# Binder design review: bacterial 6-carboxy-5,6,7,8-tetrahydropterin synthase

Target, 6-carboxy-5,6,7,8-tetrahydropterin synthase: MTASTGERELVTIELYKEAMKFSAGHFTIFSADRRERMHGHNFAVQVSITGEPDDNGMMGDYGQFKRIVSGLCAGLDEWFLLPGRSPHLKLRDDGECVYAEFAGRTLPFLRSEVQVLPIRNITVEELARYLCARLVDDGQVLAVAPIHALTVKVSSGPGQLGAASWRRGA

Starting binder: MSRLSDSDDDDDDGGVSEEDLEEAIAETREMLAARDPDGDYSDAFIYAFLKRRLALLLFLRRKRRRRR

In silico complex, binder last:
């Protein structure tokens, strides 16, 4: 981008659509010896994008932003999610099953039905961090427009949201 | 990381003891009883997941019982 000379106009758009959802199974781990029982949530995702609009007052192609976010959501939809960086859950994989050891007990899962995410817990705040990192690290959302900041919000139902943000250097 | 999962230590296939299998089966049956297969999208998904999980656990238990 060659036109950035310090007199930037920044605007923010909020994206939330039916396709920015996923249903996943999980359990939250509370401590070395306490976890909740397995269950599922309908997770909803909202993304806030701050950047420089074009000459036509648009923050790039909204359809492209929607497709990128919906694609990440589809990648989590209908999976059981396991936290690969939990200090309380030991994981091993024999090619057919993933075995999760918690508090001295081992839970087997079909490998084809679980995803191990590189996060500490399957919570709305950690999912928000994960999705935000995926948007940034993929680079595809940052190539759509001159984006200065992103916020990803994840909800598992009424009453709580987890959020994570990224900001281009200061 | 001290644990290299290996296929043939504890005389079970996949490293799950019989006690672990029985507890996992019991939890899975309890969770199935608590789900509504005609509920919202998440209930339907987790119900189907738990049914397949129970089938896996019962298969693993039969496999252990058939080993010499």

The structures and binding outcomes here are all predictions, with no experimental measurements behind them.

## The binder's helices and the target's Phe80 and Phe109 surface

Design 1, E19L+A24V+L56I, was predicted to be strongly detrimental to binding relative to the starting binder, the initial working design. In helix 3, binder Leu56 had rested against target Cys97, Phe109 and Leu110, whereas Ile56 reached only Leu110. Isoleucine branches closer to the backbone and may have fitted this hydrophobic patch less well. Binder Leu19 and Val24 made little or no contact, and binder Asp20 lost its salt bridge to target Arg105.

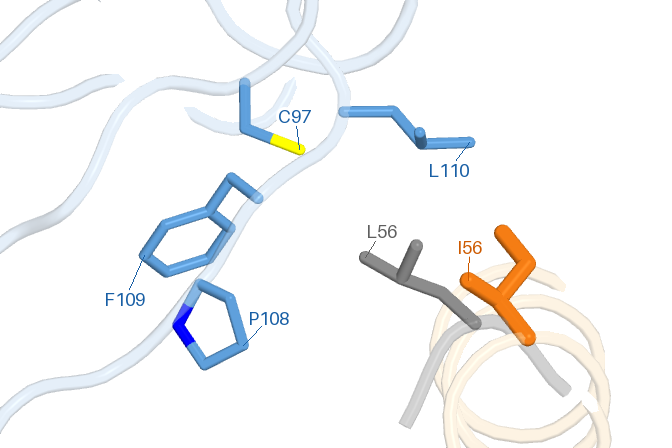
L56I, with the old side chain gray, the new one orange, and target Cys97, Pro108, Phe109 and Leu110 blue. Dashes in these pictures mark polar contacts in a single prediction; the description keeps to bonds found in a majority of the models.

Design 2, D36S+A44E+A48P, made a binder predicted to be roughly equivalent to the working design, and was not kept. None of these positions held a steady target contact before or after, which may explain why even a proline in helix 3 was tolerated.

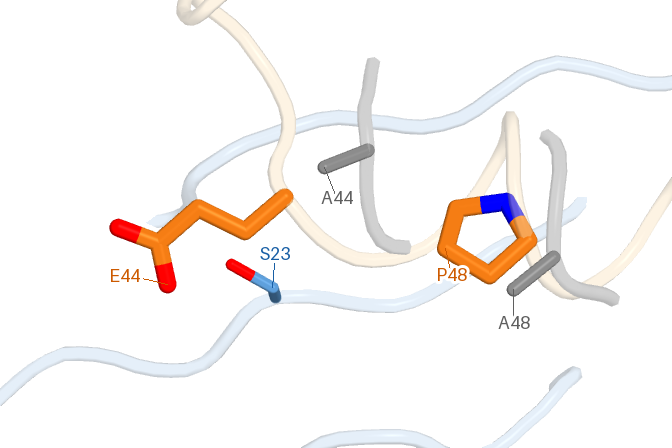
A44E and A48P, shown with target Ser23.

In design 3, predicted affinity following E27D+I46L turned out about the same, and the working design stayed. In helix 2, the shorter acid at binder position 27 paired with target Arg37 instead of Arg35. Binder Leu46 lay against target His39, as isoleucine had. Both swaps largely preserved the local chemistry.

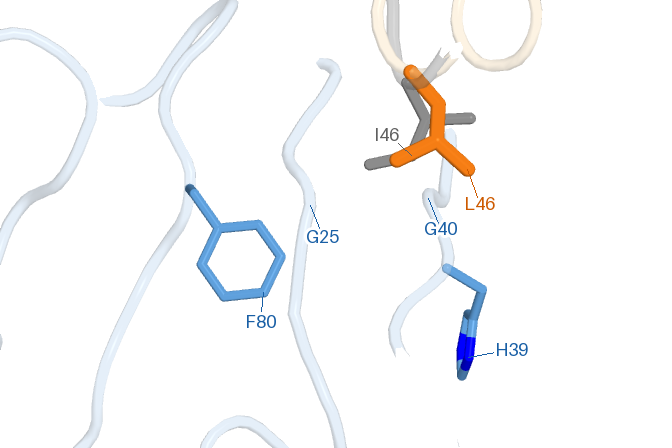
I46L beside target Gly25, His39, Gly40 and Phe80.

Modelled affinity after V16N+M31E+F45N, design 4, was sharply reduced. Binder Phe45 had covered target Ala24, Glu78 and Trp79, but the small, polar Asn45 kept only Glu78, a plausible cost. Binder Asn16 added a hydrogen bond to the target's Thr106 backbone, and binder position 31 moved from target Arg37 to Met38 and His39.

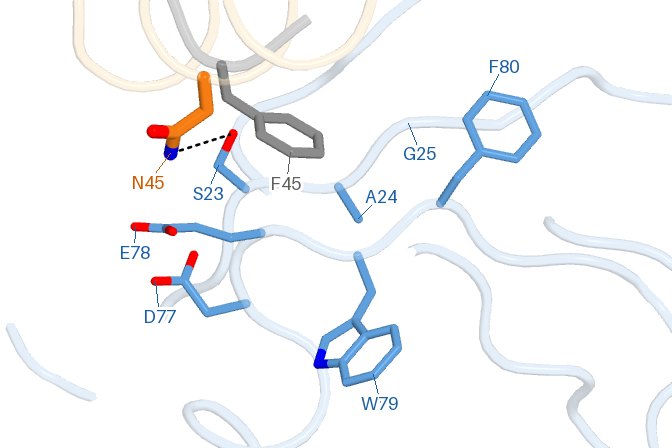
F45N near target Ala24, Glu78 and Trp79.

The computed binding verdict on design 5, A24L+F49E, was much worse. Binder Phe49 had sat against target Phe80, Phe109 and Glu113, while binder Ala24 had grazed target Leu107. The variant could not be placed reliably, so its contacts were unknown. A carboxylate would probably be ill suited to aromatic neighbours and a nearby acid.

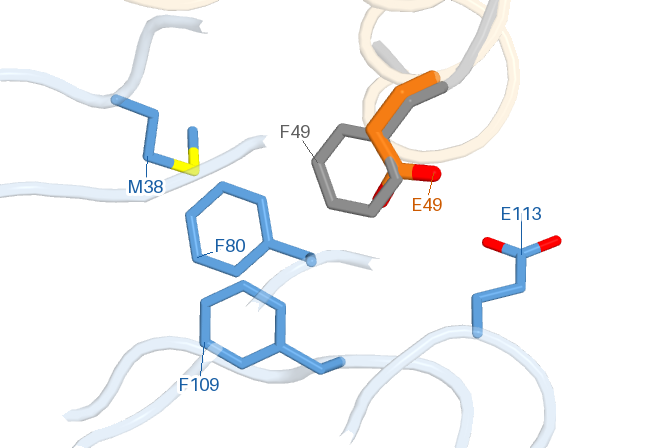
F49E with target Met38, Phe80, Phe109 and Glu113.

Design 6, V16F+E27W, was expected to harm binding greatly. In the binder's leading loop, Phe16 kept valine's contacts with target Tyr99 and Pro108 and added Thr106. Binder Trp27, however, only brushed target Arg35 and Arg37, giving up glutamate's salt bridge to Arg35. Binder Asp20 also lost its hydrogen bond to target Thr106, so polar losses may have outweighed the extra packing.

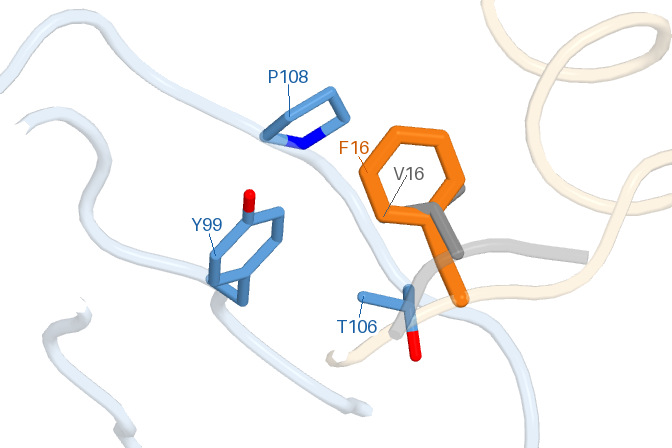
V16F beside target Tyr99, Thr106 and Pro108.

Design 7, A24S+I46L, gave an essentially equivalent binder in the prediction and was set aside. Binder Ser24 stayed at the fringe of the interface near target Leu107, like alanine before it. Binder Leu46 again simply took over isoleucine's contact with target His39.

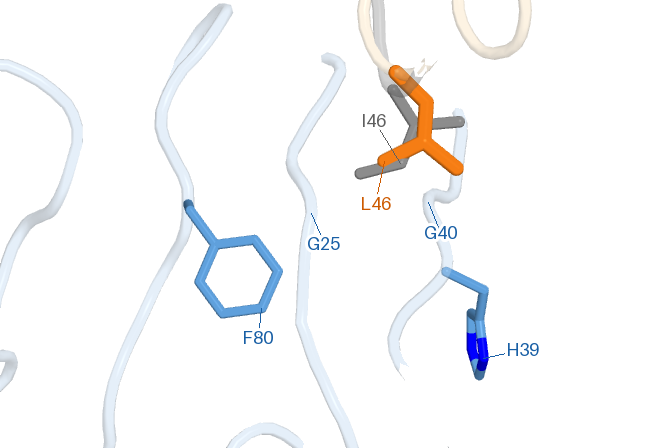
I46L with target Gly25, His39, Gly40 and Phe80.

## Around the target's Glu113 and Arg105

In design 8, computed affinity following F45I+R52G came out far lower, and no dependable bound structure emerged. The swaps removed the binder's ring beside target Trp79 and its salt bridge to target Glu113. Either loss could have mattered, and glycine may also have loosened helix 3.

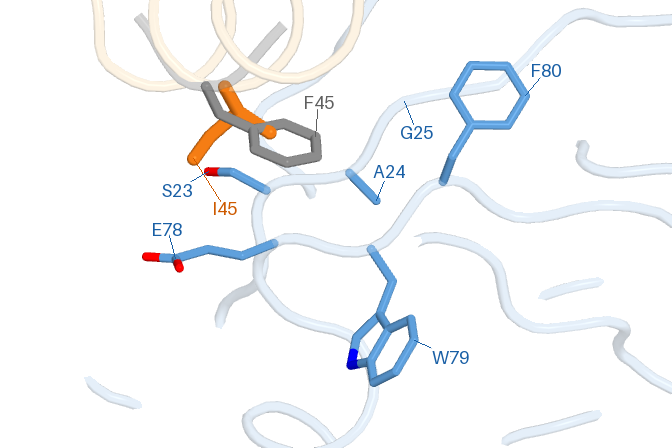
F45I near target Ala24, Glu78 and Trp79.

Predicted affinity after R52M+L56I, design 9, was greatly reduced. Binder Met52 still touched target Glu113 but, being uncharged, could not replace arginine's salt bridge. Binder Ile56 again held target Leu110 while losing Cys97 and Phe109. The costs of the two swaps could not be separated.

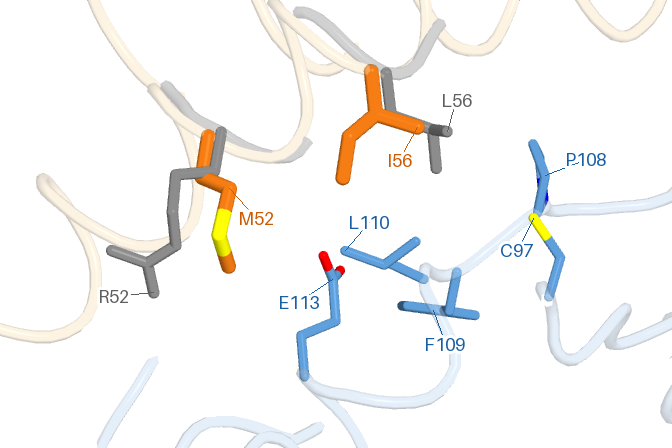
L56I and R52M with target Cys97, Phe109, Leu110 and Glu113.

For design 10, D20I+L56I, the modelled verdict was much weaker binding. Binder Asp20 had formed a salt bridge with target Arg105 and a hydrogen bond to the Thr106 backbone. Isoleucine could make neither and leaned on target Thr106 and Pro108 instead. Binder Ile56 once more reached only target Leu110.

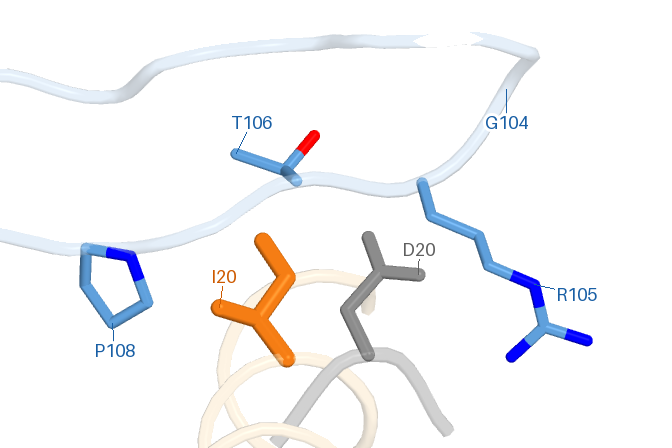
D20I beside target Gly104, Arg105, Thr106 and Pro108.

Design 11, D13I+E19Q+R52Y, was predicted to be highly detrimental relative to the working design. Binder Tyr52 lay against target Leu110 and Glu113 without arginine's charge pairing, and binder Asp20 lost its salt bridge to target Arg105. Binder Ile13 and Gln19 scarcely met the target, making the lost ion pairs the likelier explanation.

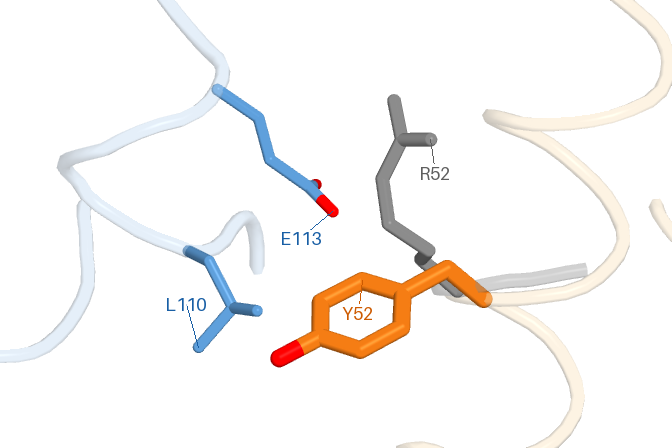
R52Y with target Leu110 and Glu113.

Design 12, R3D+D20Y+F45H, made a far poorer binder by prediction. Binder Tyr20 spread over target Arg105, Thr106 and Leu107 but lacked aspartate's polar bonds. Binder His45 gained hydrogen bonds to target Ser23 and the Glu78 backbone while losing Trp79, and binder position 3 remained out of steady contact. The new bonds apparently did not repay the losses.

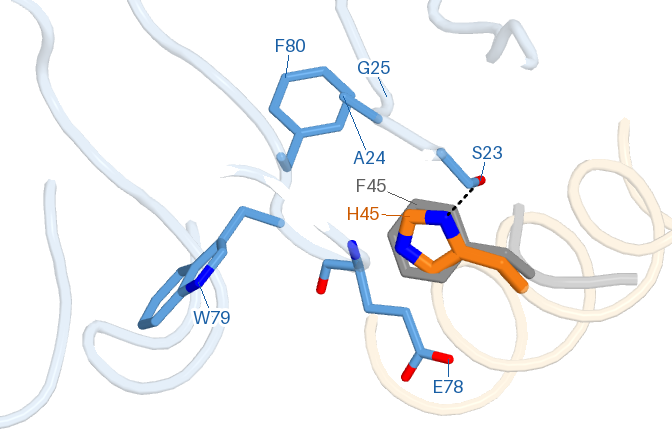
F45H near target Ser23, Ala24, Glu78 and Trp79.

## Around the target's Arg37, Arg92 and Pro108

In design 13, predicted affinity following G15A+M31V turned out higher, and this became the working design. Binder Ala15 only grazed target Arg92, where glycine had made a backbone hydrogen bond, and binder Val31 kept methionine's contact with target Arg37. The contacts did not explain the gain, though alanine may have made the loop less flexible.

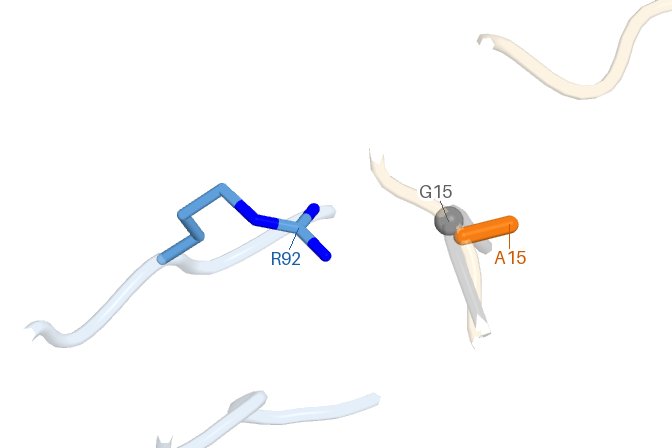
G15A beside target Arg92.

Computed affinity after F45H+L57F, design 14, was reduced against the new working design. Binder His45 again traded contact with target Trp79 for a hydrogen bond to the Glu78 backbone. Binder Phe57 stayed on target Pro108, as leucine had, but binder Leu60 lost its hold there, perhaps displaced by the ring.

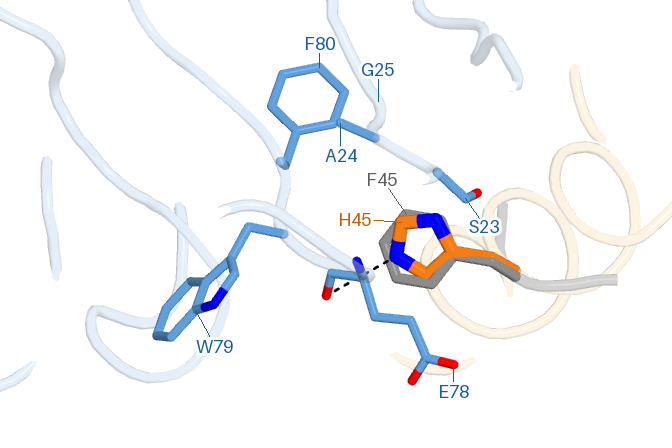
F45H with target Ala24, Glu78 and Trp79.

The predicted verdict on design 15, E30L+L57I, was far worse binding. Binder Glu30 had paired with target Arg37, and binder Leu57 had rested on target Pro108. With no trustworthy placement of the variant, the missing charge and the altered branching were only possible causes.

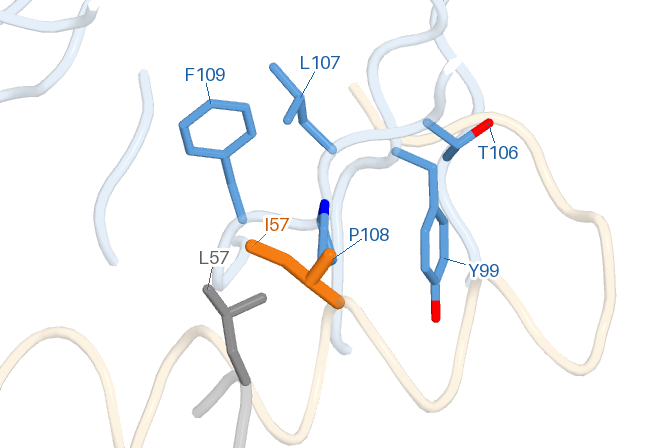
L57I, laid onto the earlier design's pose, with target Tyr99, Leu107, Pro108 and Phe109.

## The target's Arg35 to Gly40 stretch and Glu78 to Phe80

Design 16, E23D+F45K+R53H, was expected to be about neutral for binding and was not adopted. Binder Lys45 gave up the ring's contacts with target Ala24 and Trp79 but formed a salt bridge with Glu78, which may have compensated. Binder Asp23 preserved the pairing with target Arg105. Binder His53 kept arginine's contacts with target Met38 and Phe109, without its hydrogen bond to the Pro108 backbone.

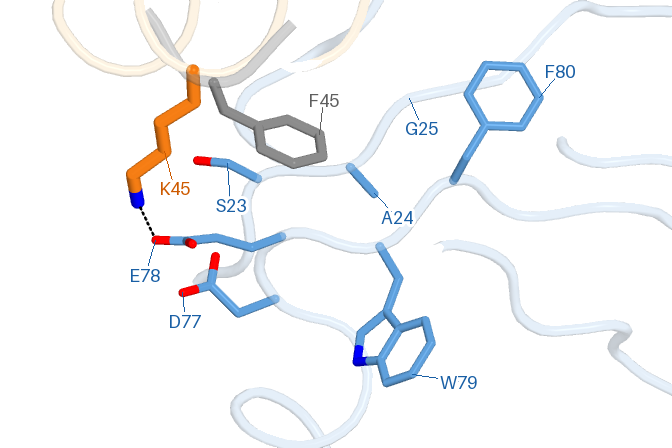
F45K near target Ala24, Asp77, Glu78 and Trp79.

Design 17, E27R+F49A, yielded a much poorer predicted binder whose position on the target was uncertain. Binder Glu27 had engaged target Arg35 and Arg37, so arginine there probably met repulsion. Alanine at binder position 49 removed the ring that had adjoined target Phe80 and Phe109.

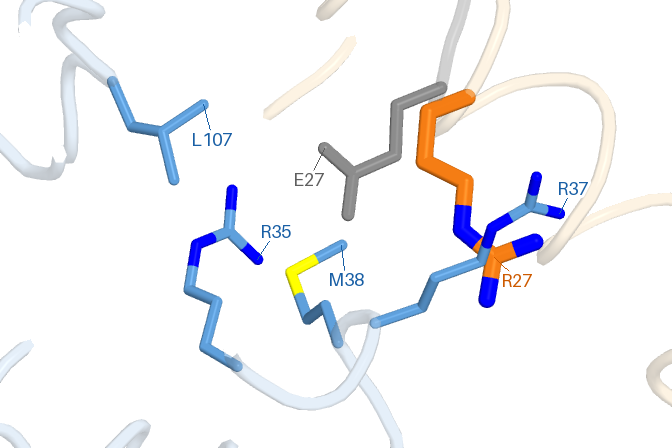
E27R with target Arg35, Arg37, Met38 and Leu107.

In design 18, modelled affinity following E23A+I46F+R53H came out higher, and all three swaps joined the working design. Where binder Ile46 had touched only target His39, Phe46 also reached Gly25, Met38, Gly40 and Phe80. Binder Ala23 stayed against target Arg105 without the salt bridge, and binder His53 kept target Met38 and Phe109 without the Pro108 hydrogen bond. Fuller packing by the new ring was a plausible cause, though that swap was never tested alone.

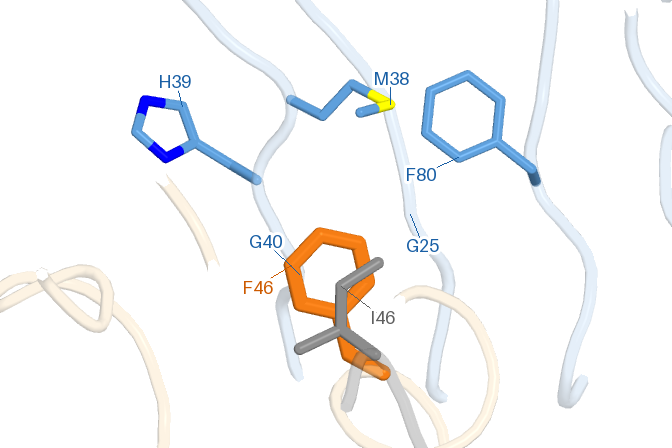
I46F among target Gly25, Met38, His39, Gly40 and Phe80.

Predicted affinity after F45T+L57A, design 19, was reduced. Binder Phe45 had spanned target Ser23, Ala24, Glu78 and Trp79, whereas Thr45 met only Glu78. Binder Ala57 fell short of target Pro108, which leucine had reached. Both smaller side chains probably left useful surface uncovered.

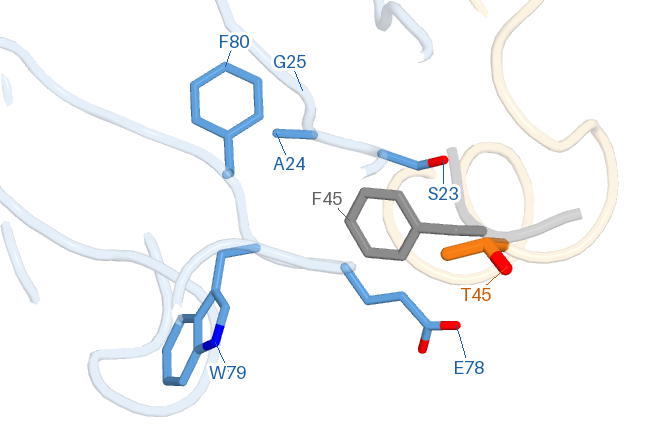
F45T near target Ser23, Ala24, Glu78 and Trp79.

## The interface as a whole

The best overall was design 18, which carried G15A+E23A+M31V+I46F+R53H. It was predicted to bind far better than the start, with a confidently modelled interface.

Final binder: MSRLSDSDDDDDDGAVSEEDLEAAIAETREVLAARDPDGDYSDAFFYAFLKRHLALLLFLRRKRRRRR

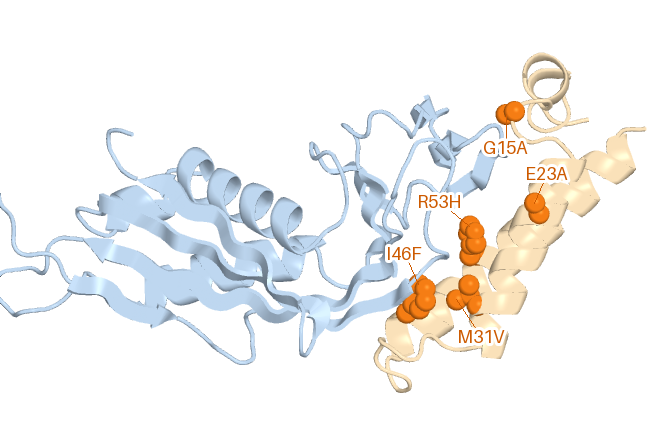
The final complex, with the target pale blue, the binder pale orange and the side chains that differ from the start as orange spheres.

Because swaps always came in groups, the preferences at single positions remained inferences. The predictions favored a largely hydrophobic face on binder helix 3, with Phe45 against target Ala24 and Trp79, Phe46 against target Met38 to Gly40 and Phe80, and Phe49 against target Phe80 and Phe109. Binder Leu56 covered target Phe109 and Leu110, while binder Val16, Leu57 and Leu60 gathered around target Pro108. Lysine appeared tolerable at binder position 45, as did histidine at 53.

Around that face, the predictions favored complementary charges: binder Asp20 for target Arg105, acids at binder positions 27 and 30 for target Arg35 and Arg37, and binder Arg52 for target Glu113. The binder's acid at 23 appeared dispensable, and Ala15 with Val31 was favored as a pair. The predictions disfavored designs that removed the binder's charge at 20, 27, 30 or 52, lost the ring at 49, replaced leucine at 56 or 57, or put a smaller neutral side chain at 45.